Fitting an antibody to a phage tail assembly chaperone

A phenylalanine sits at the very end of the target chain, offering an aromatic ring beside helices rich in charged side chains. The target is a bacterial entry described as phage tail assembly chaperone protein E, or 41 or 14, and the sequence may be just one domain of it. The binder is an antibody Fv, made of heavy and light variable domains. All structures and binding effects described here come from a prediction model, with nothing measured in a laboratory.

The target sequence: MAYQIEVKQIKPFPVAEFEVTVSGKTQTTHIVSLEESYFKKLTEGRITAEKLVYLSFEFLLDREPNTSILKRFNLREINHYFPEYENEIVTMF

The starting design: VH: EVQLVQSGGGLVQPGRSLRLSCTASGFKFSFYIMSWVRQAPGKGLEWVGFIRSKALDYTTEYAASVKGRFTISRDDSKSIAYLQMNSLKTEDTAVYYCTRGGGIPTYWGQGTLVTVSS VL: DVVMTQSPLSLPVTPGEPASISCRSSQSLLRFDGKAYLDWYLQKPGQSPQLLIYLTSKRYSGVPDRFSGSGSGTDFTLKISRVEAEDVGVYYCMQSTYNFRLTFGPGTKVDIK

This is the structural model for those sequences.
């Protein structure tokens, strides 16, 4: 299934928030929080926070439909559900 | 089940060209970096290069030994990664593997032998 | 450029005995997350490489617990607690810390005496 992902930052650091809209069979909207320390840990300044959130949704959508993604979560929680996340995400940029 | 099935190898003369194909199934191909790694006969593994996903504008990186001669491309609609090899040299003789992922190649194709010889 | 070395390059083994392979990098493999991006692969005769250990010490899915990895920064070890006949092949360490440019060690050929 092809998905369209739109990411919009709605709150700034130090705890940023992003509104993520995923359009597929149905449309879902998600609020993702991201701490500046976690962003720097993963990206080392190589991509923007919006791009990190975007790539993280590509990671999730490869594993589950958008209707199974939590409506609100902190980005660091992905690694609790998918232990390979931190290793894979850093290879996507 | 993730699969990477390779094709396109063979015997070619130095200076000629060859294109390798890597057909992916069992995952959303368009989300992943695809990499190529080669192994000369009796030698170790050597990274060749990779191509990033559409989200990162399909940018590529190459090892110095092949830069300018090899081009990695992809067709996300067909789930195929390509390695175009131009100006082949005898030292390019190797088994070529496609892999999924840039940093941790977890799934590998079966390998395709390329022999460059007069 | 990161240089990876392995010791020994050839390792004759007796089934049932332990084996140990060393890998050294010319630069620290730690990223800002505090993890060393050092992986181990086994290439059995006639096969494609397969992942054994990632992030220094994590066993990949389906890898027997007789395989373990350890290390810090620049010095890494793969251990096999009891070698089995199916463990024959060439073992490669690999780093992925620096800009997705993968660097493999030269390999350690493990074979039955």
């Amino acid at each position: 299934m092809a998905y369209q992902i739109e990411v919009k930052q709605i709150k700034p650091f130090p705890v940023a928030e992003f509104e993520v809209t995923v359009s597929g069979k149905t449309q879902t909207t998600h609020i993702v929080s991201l701490e500046e320390s976690y962003f720097k840990k993963l990206t080392e300044g190589r991509i923007t926070a919006e791009k990190l959130v975007y790539l993280s949704f590509e990671f999730l959508l490869d594993r589950e439909p958008n209707t199974s993604i939590l409506k609100r979560f902190n980005l660091r929680e992905i690694n609790h559900y998918f232990p390979e996340y931190e290793n894979e995400i850093v290879t996507m940029f | 089940e993730v699969q990477l099935v390779q094709s396109g190898g063979g015997l070619v003369q130095p200076g000629r060209s060859l294109r390798l194909s890597c057909t992916a199934s069992g995952f959303k191909f368009s989300f992943y970096i695809m990499s190529w790694v080669r192994q000369a006969p009796g030698k170790g593994l050597e990274w060749v290069g990779f191509i990033r996903s559409k989200a990162l504008d399909y940018t590529t990186e190459y090892a110095a030994s092949v830069k300018g001669r090899f081009t990695i491309s992809r067709d996300d609609s067909k789930s195929i990664a390509y390695l175009q090899m131009n100006s082949l040299k005898t030292e390019d003789t190797a088994v070529y593997y496609c892999t999924r992922g840039g940093g941790i190649p977890t799934y590998w194709g079966q390998g395709t032998l390329v022999t460059v010889s007069s | 450029d990161v240089v990876m070395t392995q010791s020994p390059l050839s390792l004759p083994v007796t089934p049932g005995e332990p084996a140990s392979i060393s890998c050294r990098s010319s630069q620290s493999l730690l990223r800002f997350d505090g993890k060393a991006y050092l992986d181990w692969y086994l290439q059995k005769p006639g096969q494609s490489p397969q992942l054994l250990i990632y992030l220094t010490s994590k066993r990949y899915s389906g890898v027997p617990d007789r395989f373990s990895g350890s290390g810090s920064g620049t010095d890494f070890t793969l251990k096999i607690s009891r070698v089995e006949a199916e463990d024959v092949g060439v073992y490669y360490c690999m780093q992925s810390t620096y800009n997705f440019r993968l660097t493999f060690g030269p390999g350690t050929k493990v074979d039955i005496k």

Residues are numbered sequentially along each chain, with no antibody numbering scheme. Binder residues are marked heavy or light, and all others belong to the target. At the start, the heavy chain lies along the helix bearing target Lys51, Glu58 and Asp62, the light chain reaches target Lys41 and Glu44, and both meet the stretch ending in target Phe93. Each step mutates the running best and is compared with it.

What does heavy Ile33→Pro do in CDR-H1? The design ranks better and becomes the running best. Isoleucine rests against target Met92, while proline meets Thr91, Met92 and Phe93. Next door, heavy Tyr32 moves its hydrogen bond from target Asp62 to Glu88 and settles against Glu88 and Met92, although heavy Lys28 gives up hydrogen bonds to target Leu61 and Asp62. The compact, rigid ring probably helps seat the loop against the end of the target chain.

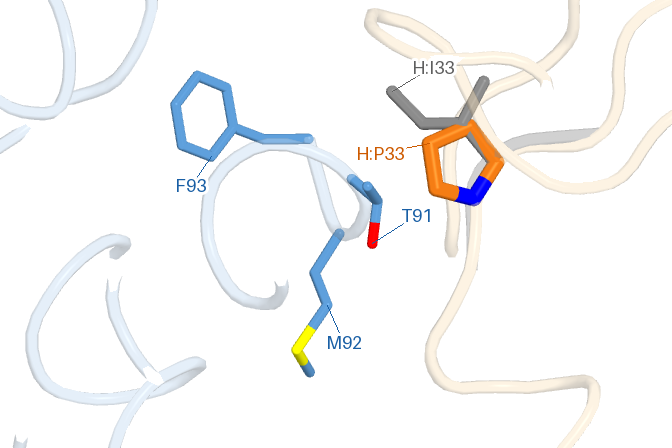
Heavy Ile33→Pro beside target Thr91, Met92 and Phe93, with the old binder laid onto the new pose, the old side chain gray, the new one orange and target residues blue. These views use one predicted model apiece and draw its polar contacts as dashes; the text goes by what most predictions agree on, which may be fewer bonds.

How does heavy Gly102→Leu fare in CDR-H3? Predicted affinity is far lower, and the mutation is dropped. Glycine only grazes target Thr91 and Phe93, and with leucine the model cannot place the binder reliably. There may be no room for a side chain, or the loop may need a backbone shape that glycine adopts easily.

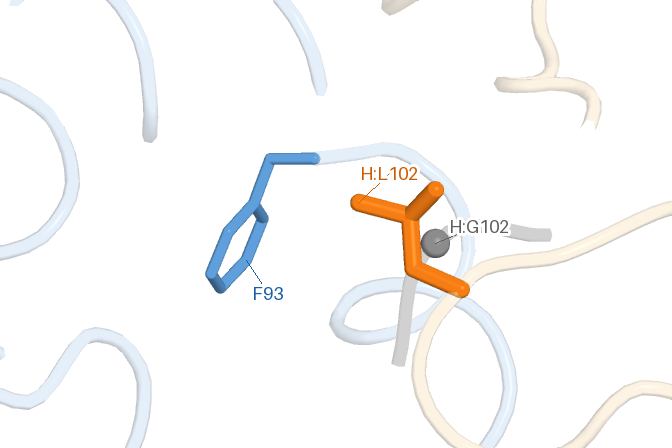
Heavy Gly102→Leu, shown with target Phe93.

What comes of heavy Phe31→Leu / light Leu55→Asn? The pair is predicted to bind worse and is set aside. In CDR-H1, the phenylalanine lies across target Glu58, Asp62 and Met92, whereas the smaller leucine misses Asp62. In CDR-L2, asparagine loses a faint touch on target Asn87. A salt bridge from heavy Lys28 to target Asp62 also goes, as does the packing of heavy Tyr32 against target Glu88. These losses seem to outweigh a new backbone hydrogen bond from light Ser96 to target Arg46.

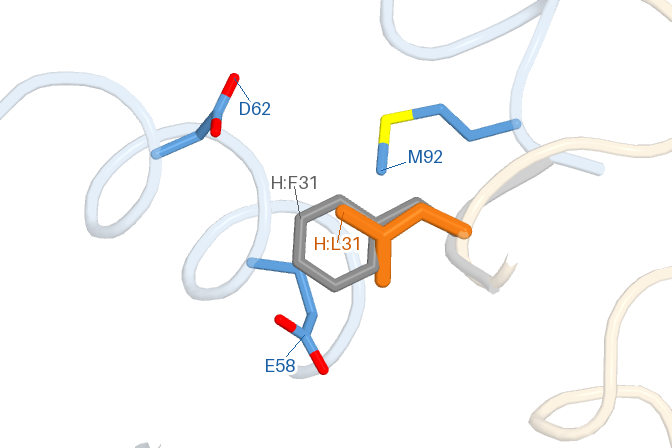
Heavy Phe31→Leu near target Glu58, Asp62 and Met92.

What if two charges go in, with heavy Tyr32→Arg / light Phe100→Asp? This variant ranks worse, so the running best stands. The tyrosine hydrogen-bonds to target Glu88 and leans on Met92, and the CDR-L3 phenylalanine lies against target Arg46. The new charges look complementary to Glu88 and Arg46, but no dependable pose emerges to show either pairing. Charge matching may be a poor exchange for the broad surface of an aromatic ring.

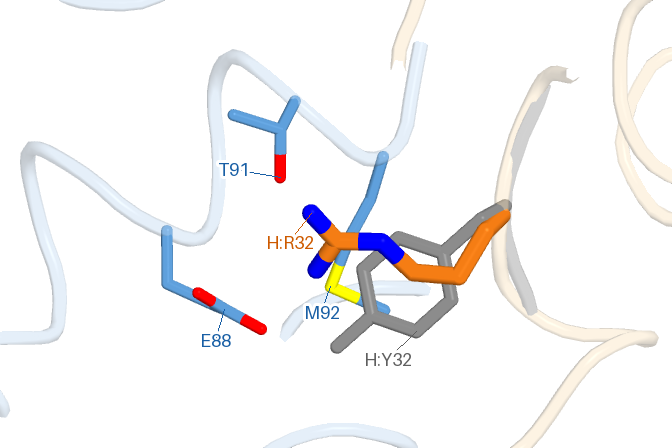
Heavy Tyr32→Arg laid onto the earlier pose, with target Glu88, Thr91 and Met92.

Where does heavy Phe31→Glu / heavy Gly101→Leu lead? By the model, the design is far less likely to bind, and it is discarded. Its placement is uncertain, so only the old contacts offer clues. Glutamate would bring negative charge toward target Glu58 and Asp62, and leucine adds bulk where CDR-H3 skims target Thr91. Either could be responsible.

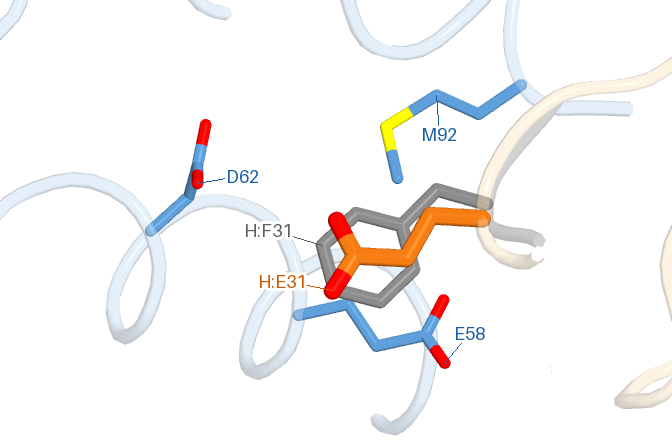
Heavy Phe31→Glu laid onto the earlier pose, with target Glu58, Asp62 and Met92.

And heavy Pro33→Arg on its own? It ranks far worse, and proline stays. The close fit against target Thr91, Met92 and Phe93 gives way to a complex the model cannot settle. A long, charged side chain is plausibly a poor match for this largely nonpolar patch.

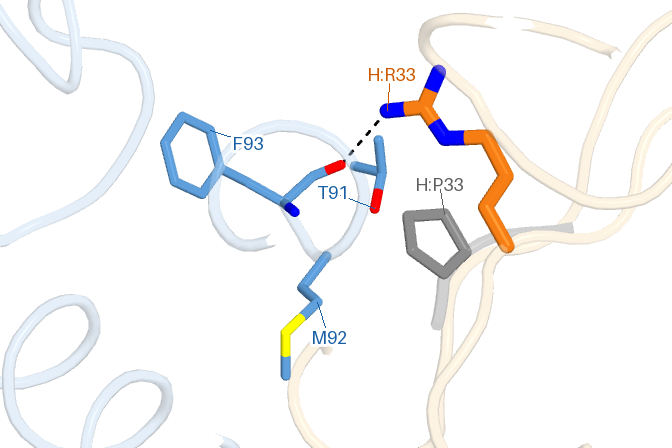
Heavy Pro33→Arg next to target Thr91, Met92 and Phe93.

What is the effect of heavy Phe31→Tyr / heavy Leu56→Asn? The result is expected to be a far weaker binder and is not kept. Tyrosine adds a hydroxyl to the ring lying on target Glu58, Asp62 and Met92. Asparagine puts a polar amide in CDR-H2, where leucine nestles among target Ile47, Lys51 and Phe93. Losing that greasy contact could be costly, but there is no trustworthy pose, and the two effects cannot be separated.

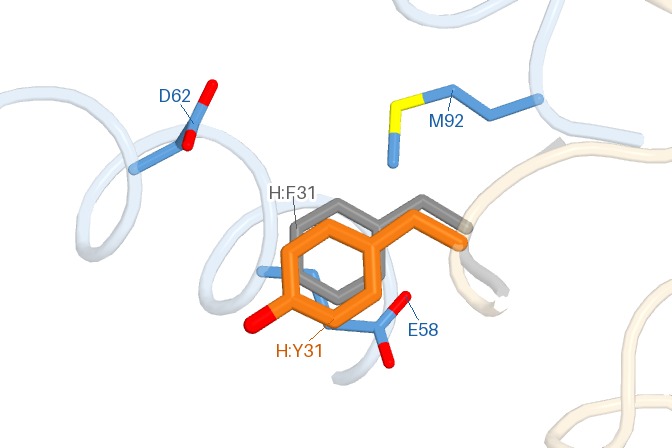
Heavy Phe31→Tyr laid onto the earlier pose, beside target Glu58, Asp62 and Met92.

How does CDR-L1 respond to light Phe32→Ser / light Tyr37→Phe? Predicted affinity is far higher, and both mutations join the running best. Light Phe32 spreads over target Lys40, Lys41 and Glu44. Serine gives up that packing, keeps the backbone hydrogen bond to Glu44 and adds one from its hydroxyl. Light Tyr37 has no steady contact, whereas phenylalanine there presses against target Glu44 and Arg46.

Other residues adjust too. Light Arg31 leaves the like charge of target Arg46, forming a salt bridge with Glu44 and a hydrogen bond to the backbone of Lys41, and heavy Asp57 pairs with target Lys51. The loop appears to suit this charged surface better, though neither mutation can take the credit alone.

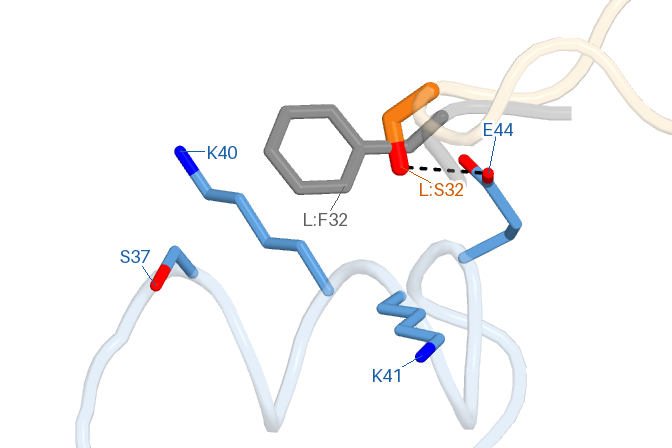
Light Phe32→Ser among target Ser37, Lys40, Lys41 and Glu44.

What happens when bulk moves within CDR-H3, through heavy Gly101→Ile / heavy Ile104→Gly? The swap is predicted to bind far worse and is left behind. The new isoleucine finds no steady partner, and the new glycine keeps only a faint touch on target Thr91, losing Val90. Light Phe37 comes off target Arg46 and light Arg31 again sits near that like charge. Despite some new contacts elsewhere, this suggests that altering CDR-H3 disturbs the light chain's fit.

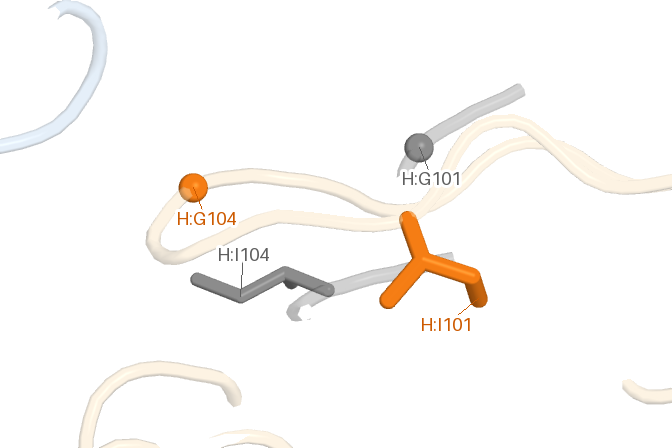
Heavy Gly101→Ile / heavy Ile104→Gly, with the old binder laid onto the new pose and no target residue near enough to draw.

What about heavy Pro33→Tyr / light Phe100→Gln? The design ranks far worse, leaving the running best unchanged. Proline at this stage contacts target Met92 and Phe93, and tyrosine holds only Phe93. Glutamine still lies against target Arg46, as phenylalanine does. The pose shifts and heavy Leu56 loses target Phe93, perhaps because the large tyrosine ring crowds that corner.

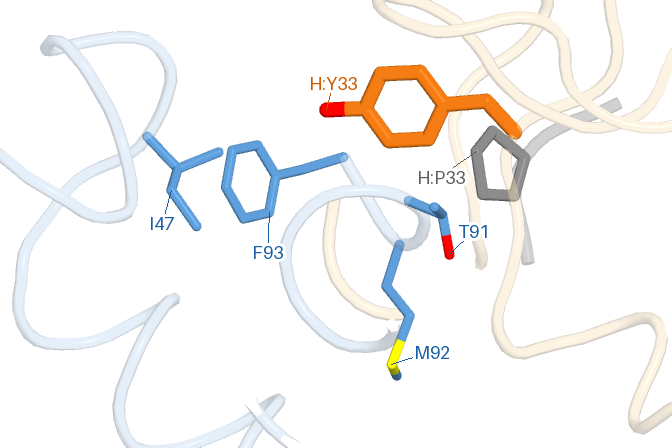
Heavy Pro33→Tyr with target Ile47, Thr91, Met92 and Phe93.

How does heavy Pro33→Gln / light Ser96→Glu compare? The model finds it far less likely to bind, and neither mutation is retained. No reliable pose is available. Glutamine puts a flexible polar group where proline meets target Met92 and Phe93. Light Ser96, in CDR-L3, bonds to target Arg46 through its backbone, so an acidic side chain there need not add anything.

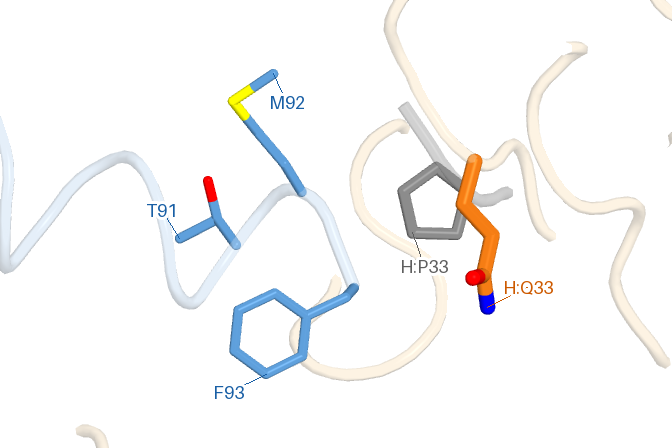
Heavy Pro33→Gln beside target Thr91, Met92 and Phe93.

What follows from heavy Asp57→Asn / light Arg31→Tyr? Predicted affinity is lower, so both original residues stay. In CDR-H2, the salt bridge to target Lys51 fades to a glancing touch. In CDR-L1, tyrosine still rests on target Glu44 but lacks arginine's salt bridge to it and the hydrogen bond to the Lys41 backbone. Extra heavy chain packing against target Asp62, Val90 and Thr91 apparently does not compensate.

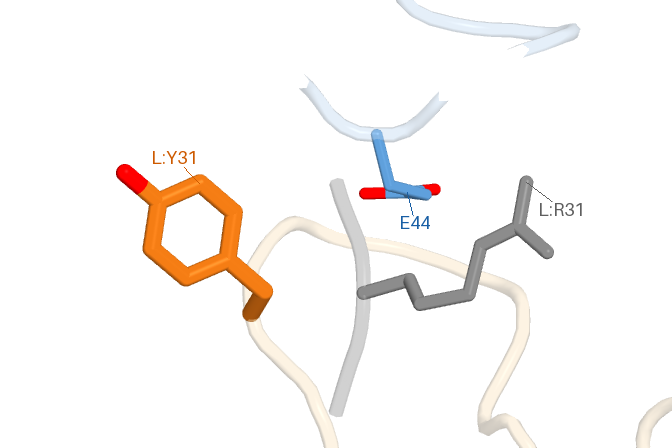
Light Arg31→Tyr by target Glu44, with the old binder laid onto the new pose.

What does CDR-H1 make of heavy Lys28→Phe / heavy Phe31→Tyr? A far weaker binder is expected, and the pair is dropped. Phenylalanine touches target Asp62 but cannot replace lysine's salt bridge with a polar bond. Tyrosine keeps target Glu58 and Asp62 while losing Met92. The heavy Asp57 salt bridge to target Lys51 and a light Lys58 hydrogen bond to target Asn87 also vanish. Leaving Asp62 without this polar partner may matter, as may the added hydroxyl.

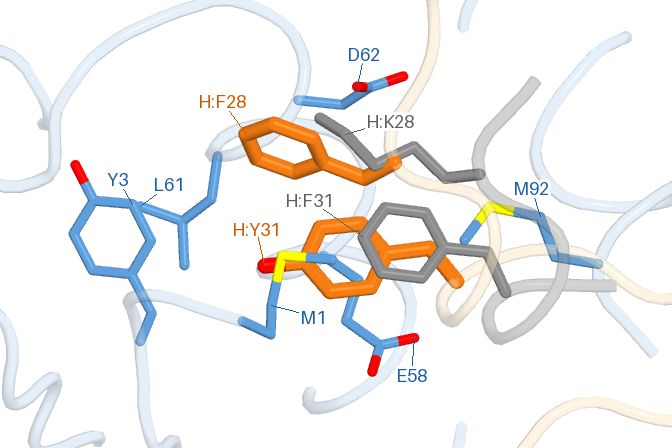
Heavy Lys28→Phe / heavy Phe31→Tyr with target Met1, Tyr3, Glu58, Leu61, Asp62 and Met92.

How does heavy Pro33→Met turn out? It is predicted to bind far worse, and proline remains. Methionine is nonpolar, like the target Met92 and Phe93 that proline touches, yet the model finds no convincing arrangement. Hydrophobicity alone seems insufficient, which points to proline's compact shape or its restraint on the backbone.

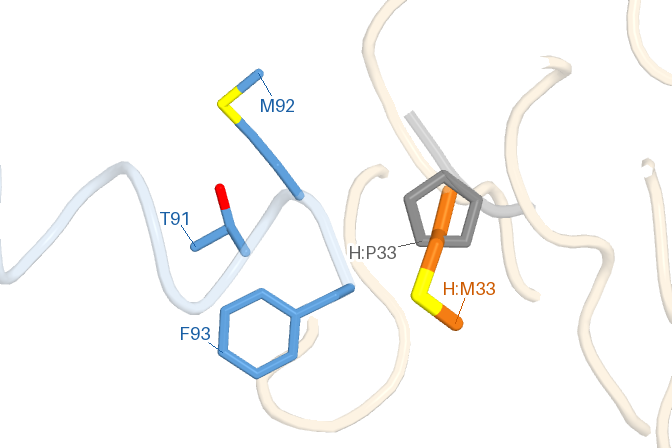
Heavy Pro33→Met near target Thr91, Met92 and Phe93.

What results from heavy Lys28→Thr / light Leu30→Val? The design ranks better and takes over as the running best. Threonine replaces the salt bridge to target Asp62 with a hydrogen bond, while the CDR-L1 position has no steady target contact before or after. Heavy Phe31 loses target Met92, heavy Asp57 its bridge to target Lys51, and light Lys58 its bond to target Asn87. The contacts do not explain the gain, and they caution against blaming similar losses for the heavy Lys28→Phe / heavy Phe31→Tyr result.

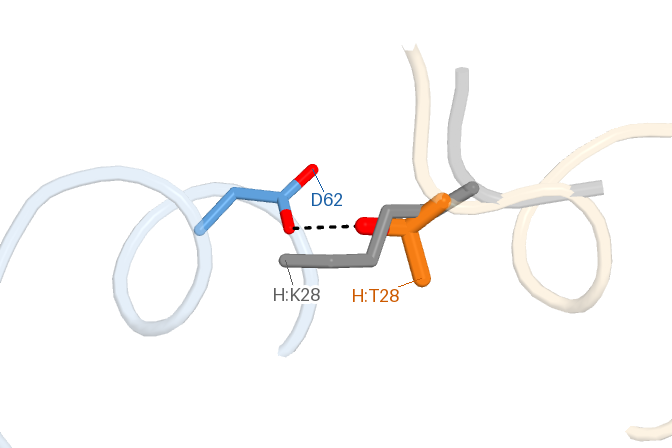
Heavy Lys28→Thr next to target Asp62.

What do heavy Pro105→Lys / light Asn99→Gly do in CDR-H3 and CDR-L3? Predicted affinity is far lower, and the running best holds. Neither original residue has a steady target contact. Lysine gains none, and glycine just brushes target Arg46, yet the binder adopts a different pose. Removing a proline and adding a glycine may loosen loops that position other residues.

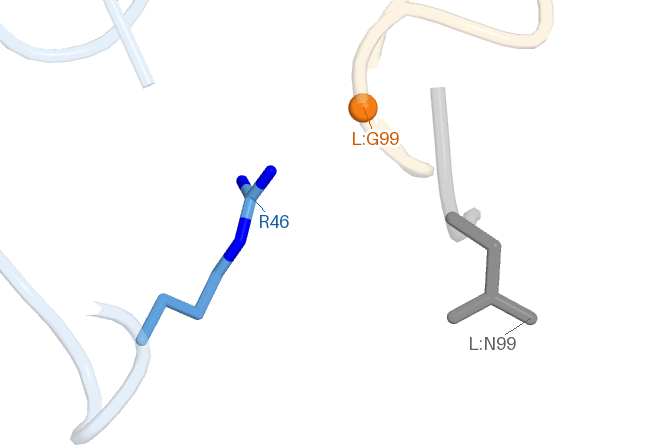
Light Asn99→Gly near target Arg46, with the old binder laid onto the new pose.

The best design overall carries heavy Lys28→Thr / heavy Ile33→Pro / light Leu30→Val / light Phe32→Ser / light Tyr37→Phe. It ranks far better than the start, and its interface is predicted with confidence.

Its sequence: VH: EVQLVQSGGGLVQPGRSLRLSCTASGFTFSFYPMSWVRQAPGKGLEWVGFIRSKALDYTTEYAASVKGRFTISRDDSKSIAYLQMNSLKTEDTAVYYCTRGGGIPTYWGQGTLVTVSS VL: DVVMTQSPLSLPVTPGEPASISCRSSQSLVRSDGKAFLDWYLQKPGQSPQLLIYLTSKRYSGVPDRFSGSGSGTDFTLKISRVEAEDVGVYYCMQSTYNFRLTFGPGTKVDIK

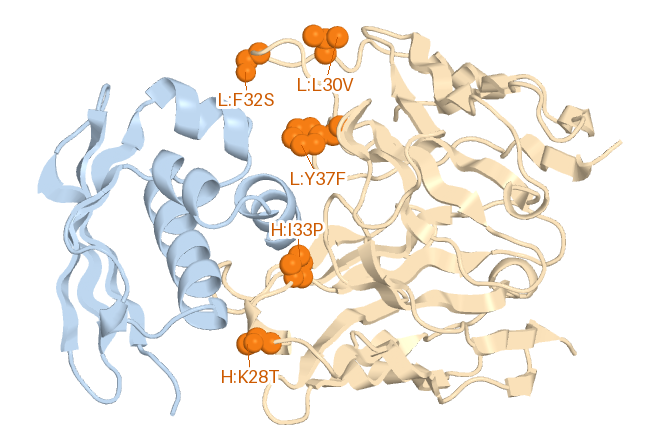
The whole final complex, with the target pale blue, the binder pale orange and side chains that differ from the start as orange spheres.

For this target, the predictions favor a close nonpolar fit around the end of the chain: proline at heavy 33 against target Met92 and Phe93, and leucine at heavy 56 against target Ile47, Lys51 and Phe93. Around that patch, heavy Phe31 covers target Glu58 and Asp62, heavy Thr28 gives Asp62 a small polar partner, and heavy Tyr32 and Arg100 hold target Glu88 by hydrogen bond and salt bridge. On the light side, they favor a small hydrogen-bonding residue at light 32 for target Glu44, with phenylalanines at light 37 and 100 against target Arg46. The light Ser96 backbone also bonds to Arg46, and light Tyr54 to target Asn87.

The predictions disfavor long or bulky side chains at heavy 33 and leucine in place of heavy Gly102, the clearest lessons because single mutations show them. Paired mutations suggest also avoiding bulk at heavy 101, substitutes for heavy Phe31, charges in place of the contacting aromatic rings, and the joint loss of heavy Pro105 and light Asn99, which may shape the interface without steadily touching the target.